The target was YtkD, a putative bacterial 8-oxo-dGTP diphosphatase. Its site was a stretch of strands rich in aromatic and aliphatic side chains, bordered by loops and part of a helix.

Target sequence: MEFRTYPFGEVGQYFSADIMAVYKGRWLFCMHRERETWEHPSGYIEVGETPMEAAKRELYEETGAIDFEIEPLCDYYIDGDLNGTHFRGGGQVYLAVVHKLGALPRGSEMRKVGLFDHLPEKLTYPILREYFPIAQEKWRSHTAG

Starting design, a 63-residue helical minibinder: MDIELQSKLFFLFLRIPDMSDEDKEEISKQAKKVIDLYDQGKSSKEVQEAMKKLIKLVDKLSQ

Predicted structure:
């Protein structure tokens, strides 16, 4: 599998909107009802949605975030083969600074949220390790200055 | 392939890079069944049932 990050907007077409969220200075993750792994808020972009609209929707749906600022972070693209089954596509990543976190909305696929100083050890999407440093650098720029 | 099916497969593909070769092979076989059913023009219900099996397989192997 080949994975690459790109400046925001450069991939041009996206299956997913992905959010690196910060709450009270810590990284906000969620856990799917049927899983024991942590994941960042994310989901596919619906027909008629912009990636930003999908990002805002997914952040609320998967964490209960009510009041937040959200900004572009980067794009990524995956090109890979799984034993003759080819997969390729892009995702668009945002940084979100959450100011108010409500309850998970009723009907959410997530059973809980968690706050972390670093990446959780058990990730649903290992790809996160590839762009988490970009999110950390961007977040440091907010606190440095 | 419709955008919903492509999106689901894309998200599943993102979960598997750290899995063993044996687990990847098992997932690949089930993923191929989903794609073949779609390409053969099988009903949406049949494709969705195969997709559910694929998701459950990935969840099981991710534990």

All structures and binding outcomes here were computed, and none was measured. Each trial changed the best design so far, the incumbent, and was compared with it. Changes always refer to binder residues.

Trial 1 was Phe10→Tyr, with which the target was predicted to be engaged worse than by the starting design. In the binder's first helix, Phe10 lay against target Phe15, Tyr76, Gly89 and Gly90. Tyrosine traded Tyr76 for Ile78 and hydrogen-bonded to the Gly90 backbone, but that bond may not have repaid the cost of burying a hydroxyl. Phe10 stayed.

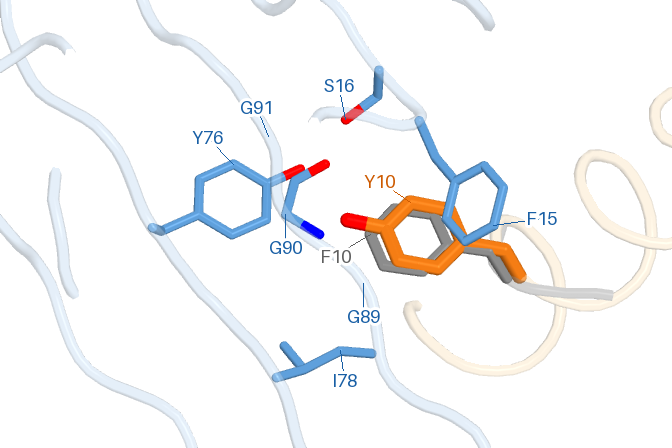
Phe10→Tyr near target Phe15, Tyr76, Ile78 and Gly90, with the old side chain gray, the new one orange and target residues blue. Throughout, dashed lines are the polar contacts of just the one model drawn; the text counts only contacts that most of the models share.

Trial 2, Phe10→Leu, seemed to help binding in the model. Leucine kept target Phe15 and exchanged Tyr76 and the glycines for Ile78, Phe87 and Arg88. Binder Phe11 also reached target Phe15, while Ile3 and Gln6 lost it. A compact aliphatic side chain apparently fitted these strands better than a ring. This became the incumbent.

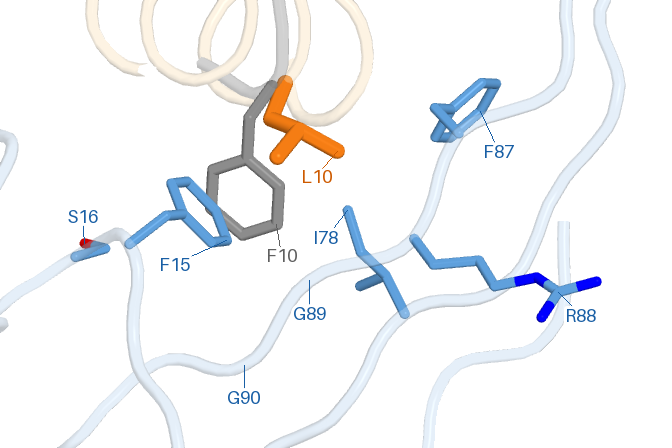
Phe10→Leu among target Phe15, Ile78, Phe87 and Arg88.

Trial 3 introduced Ser28→Asn, and the binder was expected to bind about as avidly as the incumbent. In the second helix, serine touched target Leu82 and Asn83 and hydrogen-bonded to the Leu82 backbone. Asparagine still touched Leu82 but made a backbone hydrogen bond with Asn83 instead, plausibly an even exchange. Ser28 was retained.

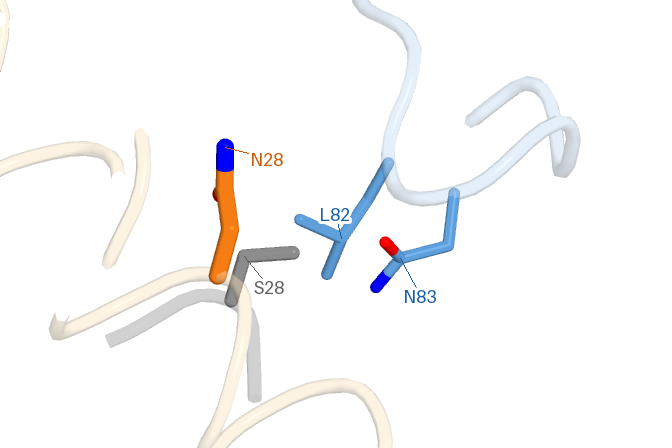
Ser28→Asn beside target Leu82 and Asn83.

Trial 4 set Leu9→Phe against the incumbent, and the variant had a large advantage in predicted binding. Leu9, in the first helix, had no steady hold on the target in the incumbent. Phenylalanine reached target Leu82 and Phe87, and its extra reach probably covered hydrophobic surface that leucine had missed. Binder Met1 also picked up target Phe87, and binder Phe13 gained target Met1 and Ile78. The change was carried forward.

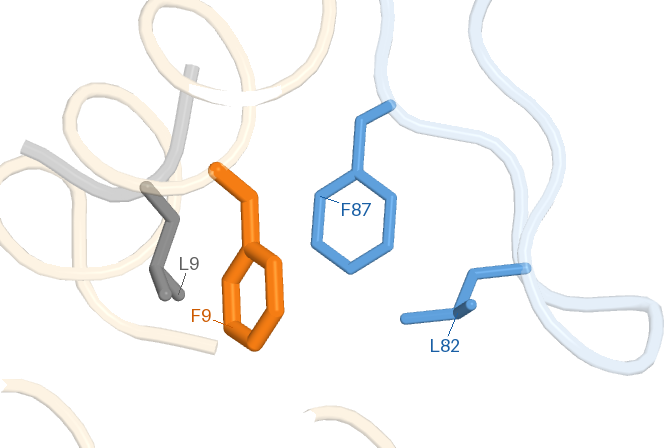
Leu9→Phe next to target Leu82 and Phe87.

In trial 5, after Phe9→Tyr and Leu10→Tyr together, predicted binding deteriorated sharply. The original residues covered target Phe15, Leu82 and Phe87 to Gly89, but the variant could not be placed reliably on the target. Hydroxyls may have been unwelcome in this largely nonpolar patch, as trial 1 suggested, though the two effects could not be separated. Both changes were dropped.

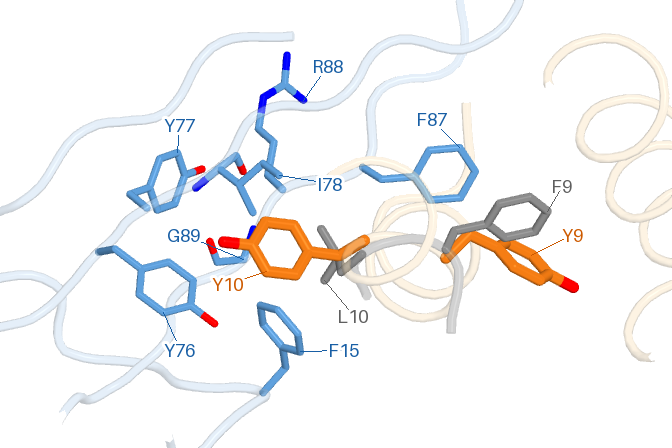
Phe9→Tyr and Leu10→Tyr laid onto the earlier design's pose, near target Phe15, Ile78 and Phe87.

With Arg15→Gln in trial 6, modelled engagement of the target was worse than the incumbent's. Arg15, late in the first helix, rested on target Thr124 and Tyr125, close to the like charge of target Arg35. Glutamine kept that packing and removed the apparent repulsion, so the local contacts did not explain the decline, although binder Phe13 did lose target Ile78. Arginine stayed.

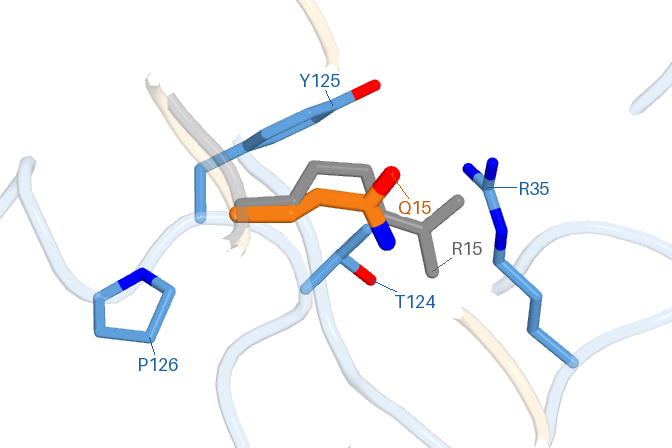
Arg15→Gln near target Arg35, Thr124 and Tyr125.

Trial 7, Leu14→Phe, appeared to hurt predicted binding badly. Leu14, also in the first helix, sat among target Phe3, Tyr76, Ile78 and Ile127. The ring lost Phe3, added Phe15 and Tyr125, and showed a main-chain hydrogen bond with Ile127, while binder Pro17 came off Ile127. The pocket was probably too tight for a ring despite the new contacts, and Leu14 was kept.

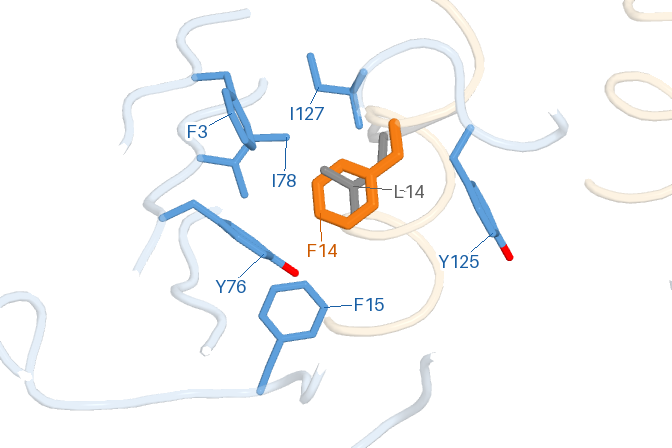
Leu14→Phe among target Phe3, Tyr76, Ile78, Tyr125 and Ile127.

Trial 8 combined Ser7→Asn and Phe11→Val, giving a binder expected to bind more avidly than the incumbent. Both positions lay in the first helix, facing target Tyr44. Asparagine added target Phe15, whereas valine gave up the ring's contacts with Phe15, Ser16, Gly43 and Tyr125 and kept only Tyr44. Binder Phe13 gained target Leu82. Less bulk may have let the helix settle, or asparagine may have supplied the gain, since neither was tested alone. The pair entered the incumbent.

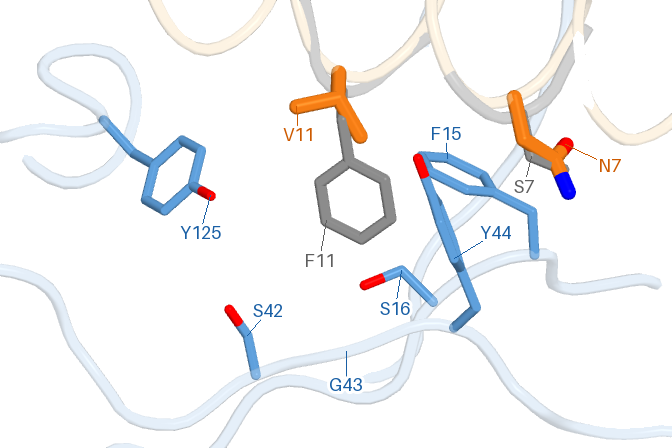
Ser7→Asn and Phe11→Val near target Phe15, Tyr44 and Tyr125.

In trial 9, Phe13→Trp against the incumbent, the computed advantage went to the incumbent. From the first helix, Phe13 spanned target Met1, Ile78, Gly80, Asp81, Leu82 and Phe87. Tryptophan lost Ile78 and Phe87, and the main-chain hydrogen bond between binder Leu14 and target Ile127 disappeared. The larger ring presumably could not seat as deeply. Phe13 remained.

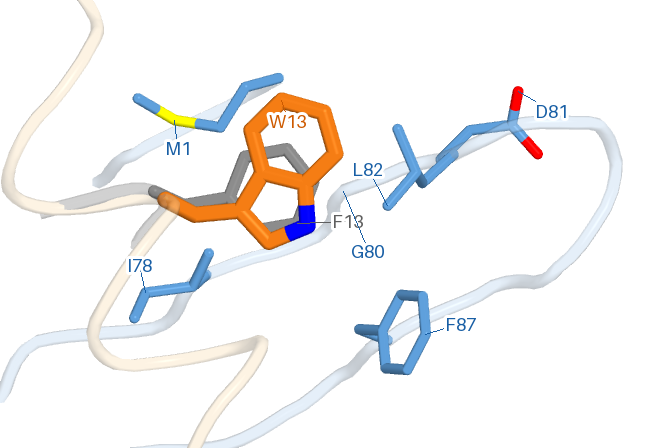
Phe13→Trp by target Met1, Ile78, Leu82 and Phe87.

After Ile35→Val in trial 10, predicted binding remained comparable. Ile35 reached target Phe87 from the second helix, whereas the shorter valine only grazed Leu82 and Phe87. That contact seemed to contribute little, and the incumbent kept isoleucine.

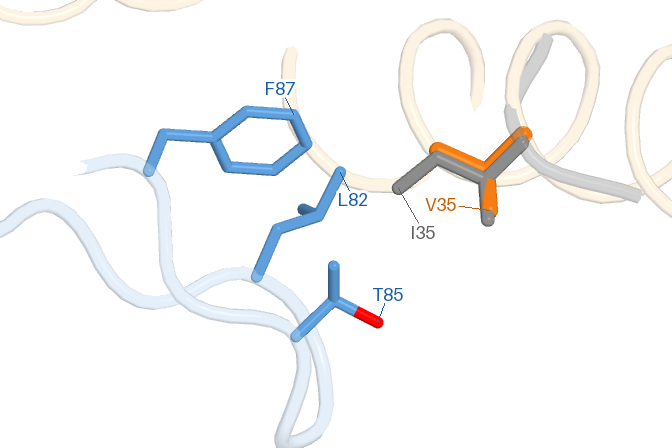
Ile35→Val near target Leu82, Thr85 and Phe87.

With Phe9→Met in trial 11, the target was predicted to be engaged about as well as by the incumbent. Methionine held target Phe87 but not Leu82, and binder Gln6 gained a hydrogen bond to the target Arg88 backbone. This suggested that position 9 needed hydrophobic reach to Phe87 more than aromaticity. Phe9 stayed.

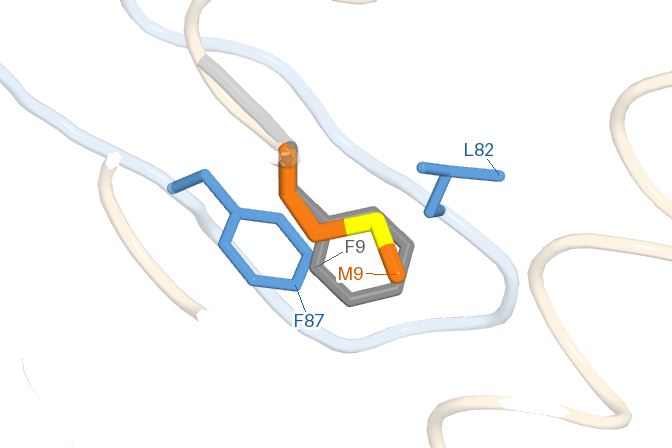
Phe9→Met beside target Leu82 and Phe87.

Trial 12 paired Leu14→Gln with Gln63→Met, which together seemed not to matter for modelled binding. Glutamine at 14 exchanged target Phe3 for Tyr125 but kept Tyr76, Ile78 and Ile127, including the main-chain hydrogen bond. At the binder's C-terminus, a faint contact with target Lys122 vanished. Glutamine is close to leucine in size, so fit may have mattered more than polarity in this pocket, although compensation by the second change was not excluded. Neither was adopted.

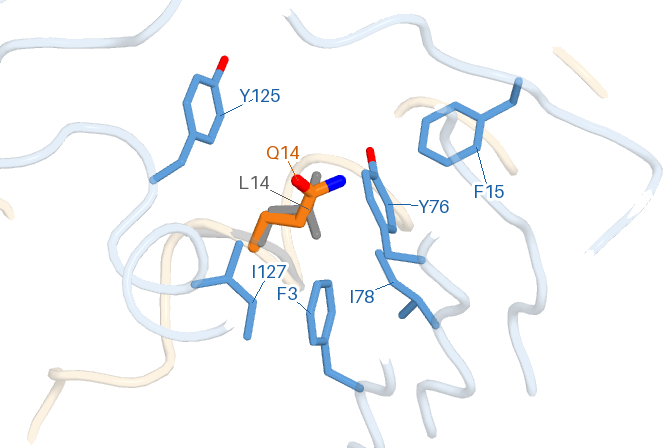
Leu14→Gln among target Tyr76, Ile78, Tyr125 and Ile127.

The binder of trial 13, with Leu14→Pro, was expected to bind far less avidly than the incumbent. Proline kept target Ile78, Ile127 and the main-chain bond but lost Phe3 and Tyr76. The pose shifted, and binder Pro17 and Asp18 left target Ile127 and Pro126, respectively. Proline probably underfilled the pocket and, lacking an amide hydrogen, distorted the helix. It was discarded.

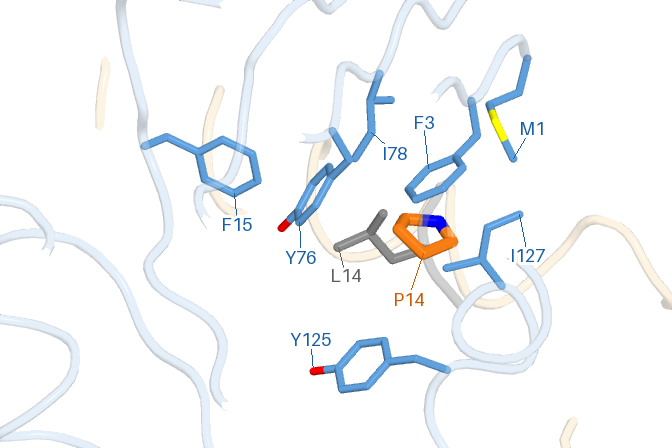
Leu14→Pro near target Phe3, Tyr76, Ile78 and Ile127.

Trial 14 set Gln6→Glu and Ile35→Arg against the incumbent, which held a large predicted advantage. Gln6, in the first helix, had brushed target Phe87, and Ile35 had rested on it. No trustworthy pose emerged for the variant. Charges flanking that nonpolar ring could have been costly, but neither change could be blamed individually. Both were dropped.

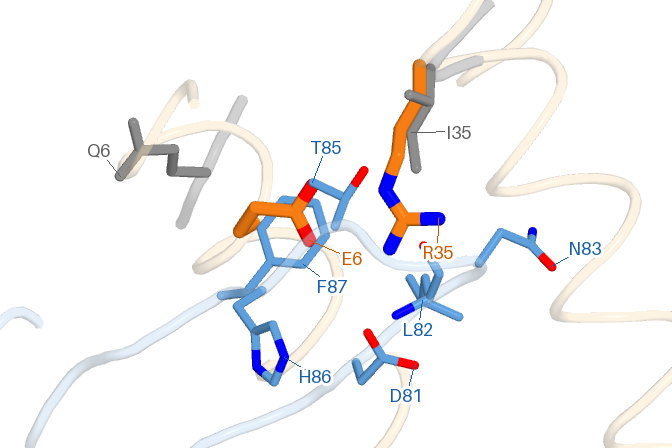
Gln6→Glu and Ile35→Arg laid onto the earlier design's pose, near target Leu82, Thr85 and Phe87.

After Phe9→Trp in trial 15, computed binding deteriorated. Tryptophan still touched target Leu82 and Phe87, but binder Ile35 lost target Phe87 and binder Leu14 lost target Tyr76. Its bulk apparently displaced other contacts, suggesting an upper size limit at position 9. Phenylalanine was retained.

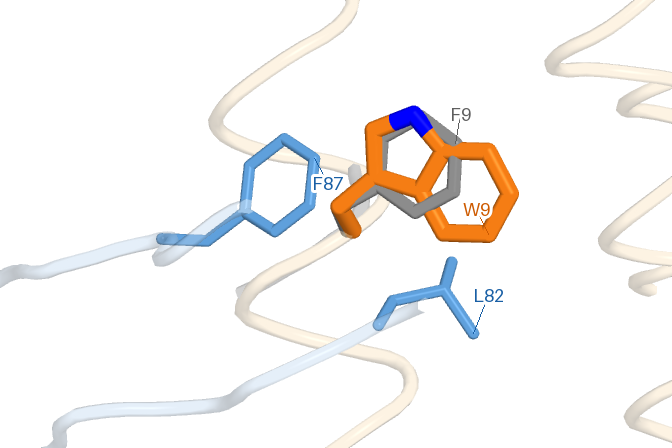
Phe9→Trp against target Leu82 and Phe87.

With Lys8→Pro in trial 16, the target was predicted to be engaged far worse than by the incumbent. Lysine had only skimmed target Tyr44, yet the variant had no dependable docked position. The likely cause was proline disrupting the middle of the first helix, which carried most of the interface. Lys8 stayed.

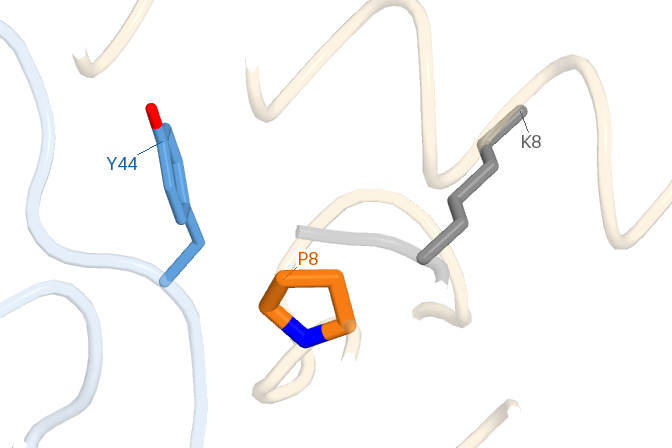
Lys8→Pro laid near target Tyr44.

Trial 17, Leu10→Ile, seemed to make little difference to predicted binding. Isoleucine kept target Phe15, Phe87 and Arg88 but lost Ile78 and Gly89. Binder Val11 gained target Phe15, while Phe9 lost target Leu82. Either branched aliphatic residue apparently suited the spot, and leucine remained.

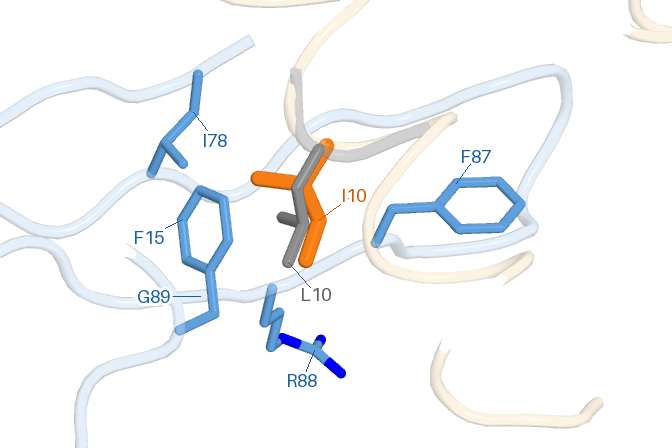
Leu10→Ile among target Phe15, Ile78, Phe87 and Arg88.

Trial 18 made Met1→Ala, and this binder was expected to bind less avidly than the incumbent. The binder's N-terminal methionine had rested on target Phe87, whereas alanine made no lasting contact. It was probably too short to cover the ring, and Met1 was kept.

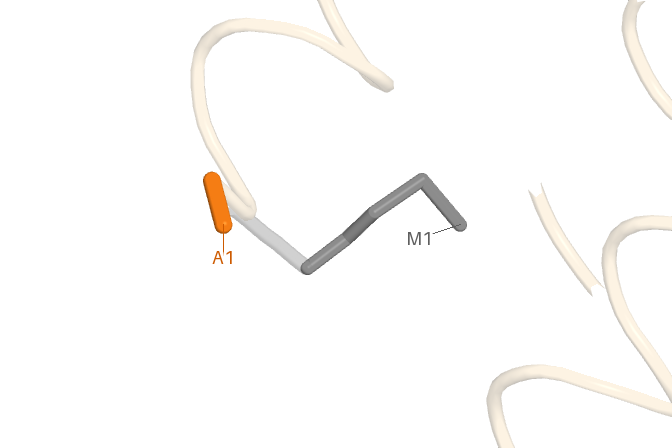
Met1→Ala, with the old binder laid onto the new pose and no target residue close enough to be drawn.

The overall best was the trial 8 design, carrying Ser7→Asn, Leu9→Phe, Phe10→Leu and Phe11→Val. Its interface was confidently modelled, and it was predicted to bind far better than the start.

Final design: MDIELQNKFLVLFLRIPDMSDEDKEEISKQAKKVIDLYDQGKSSKEVQEAMKKLIKLVDKLSQ

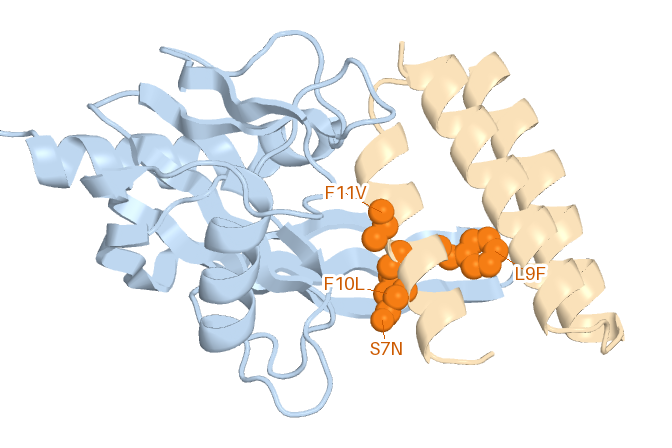
The final complex, with the target pale blue, the binder pale orange and the side chains that differ from the start as orange spheres.

Overall, the predictions favored an unbroken first helix presenting closely fitted, mostly hydrophobic side chains to the target's strands. Binder position 9 did best with phenylalanine or methionine reaching target Phe87, a ring that binder Met1 also usefully covered. Position 10 preferred leucine or isoleucine against target Phe15 and Phe87, and position 13 preferred phenylalanine to tryptophan across target Ile78 to Leu82. Position 14 called for something leucine-sized between target Tyr76, Ile78 and Ile127. Asn7 and Val11 were favored as a pair beside target Tyr44, and arginine over glutamine at 15. Salt bridges from binder Asp18 to target Arg129 and binder Asp59 to target Arg35 were present but untested, while positions 28 and 35 tolerated conservative changes.

The predictions argued against proline in the first helix, rings at 10 or 14, tryptophan at 9 or 13, and the combination of charges at 6 and 35. Touching more of the target was no guarantee of better predicted binding, and oversized side chains often seemed to cost other residues their contacts.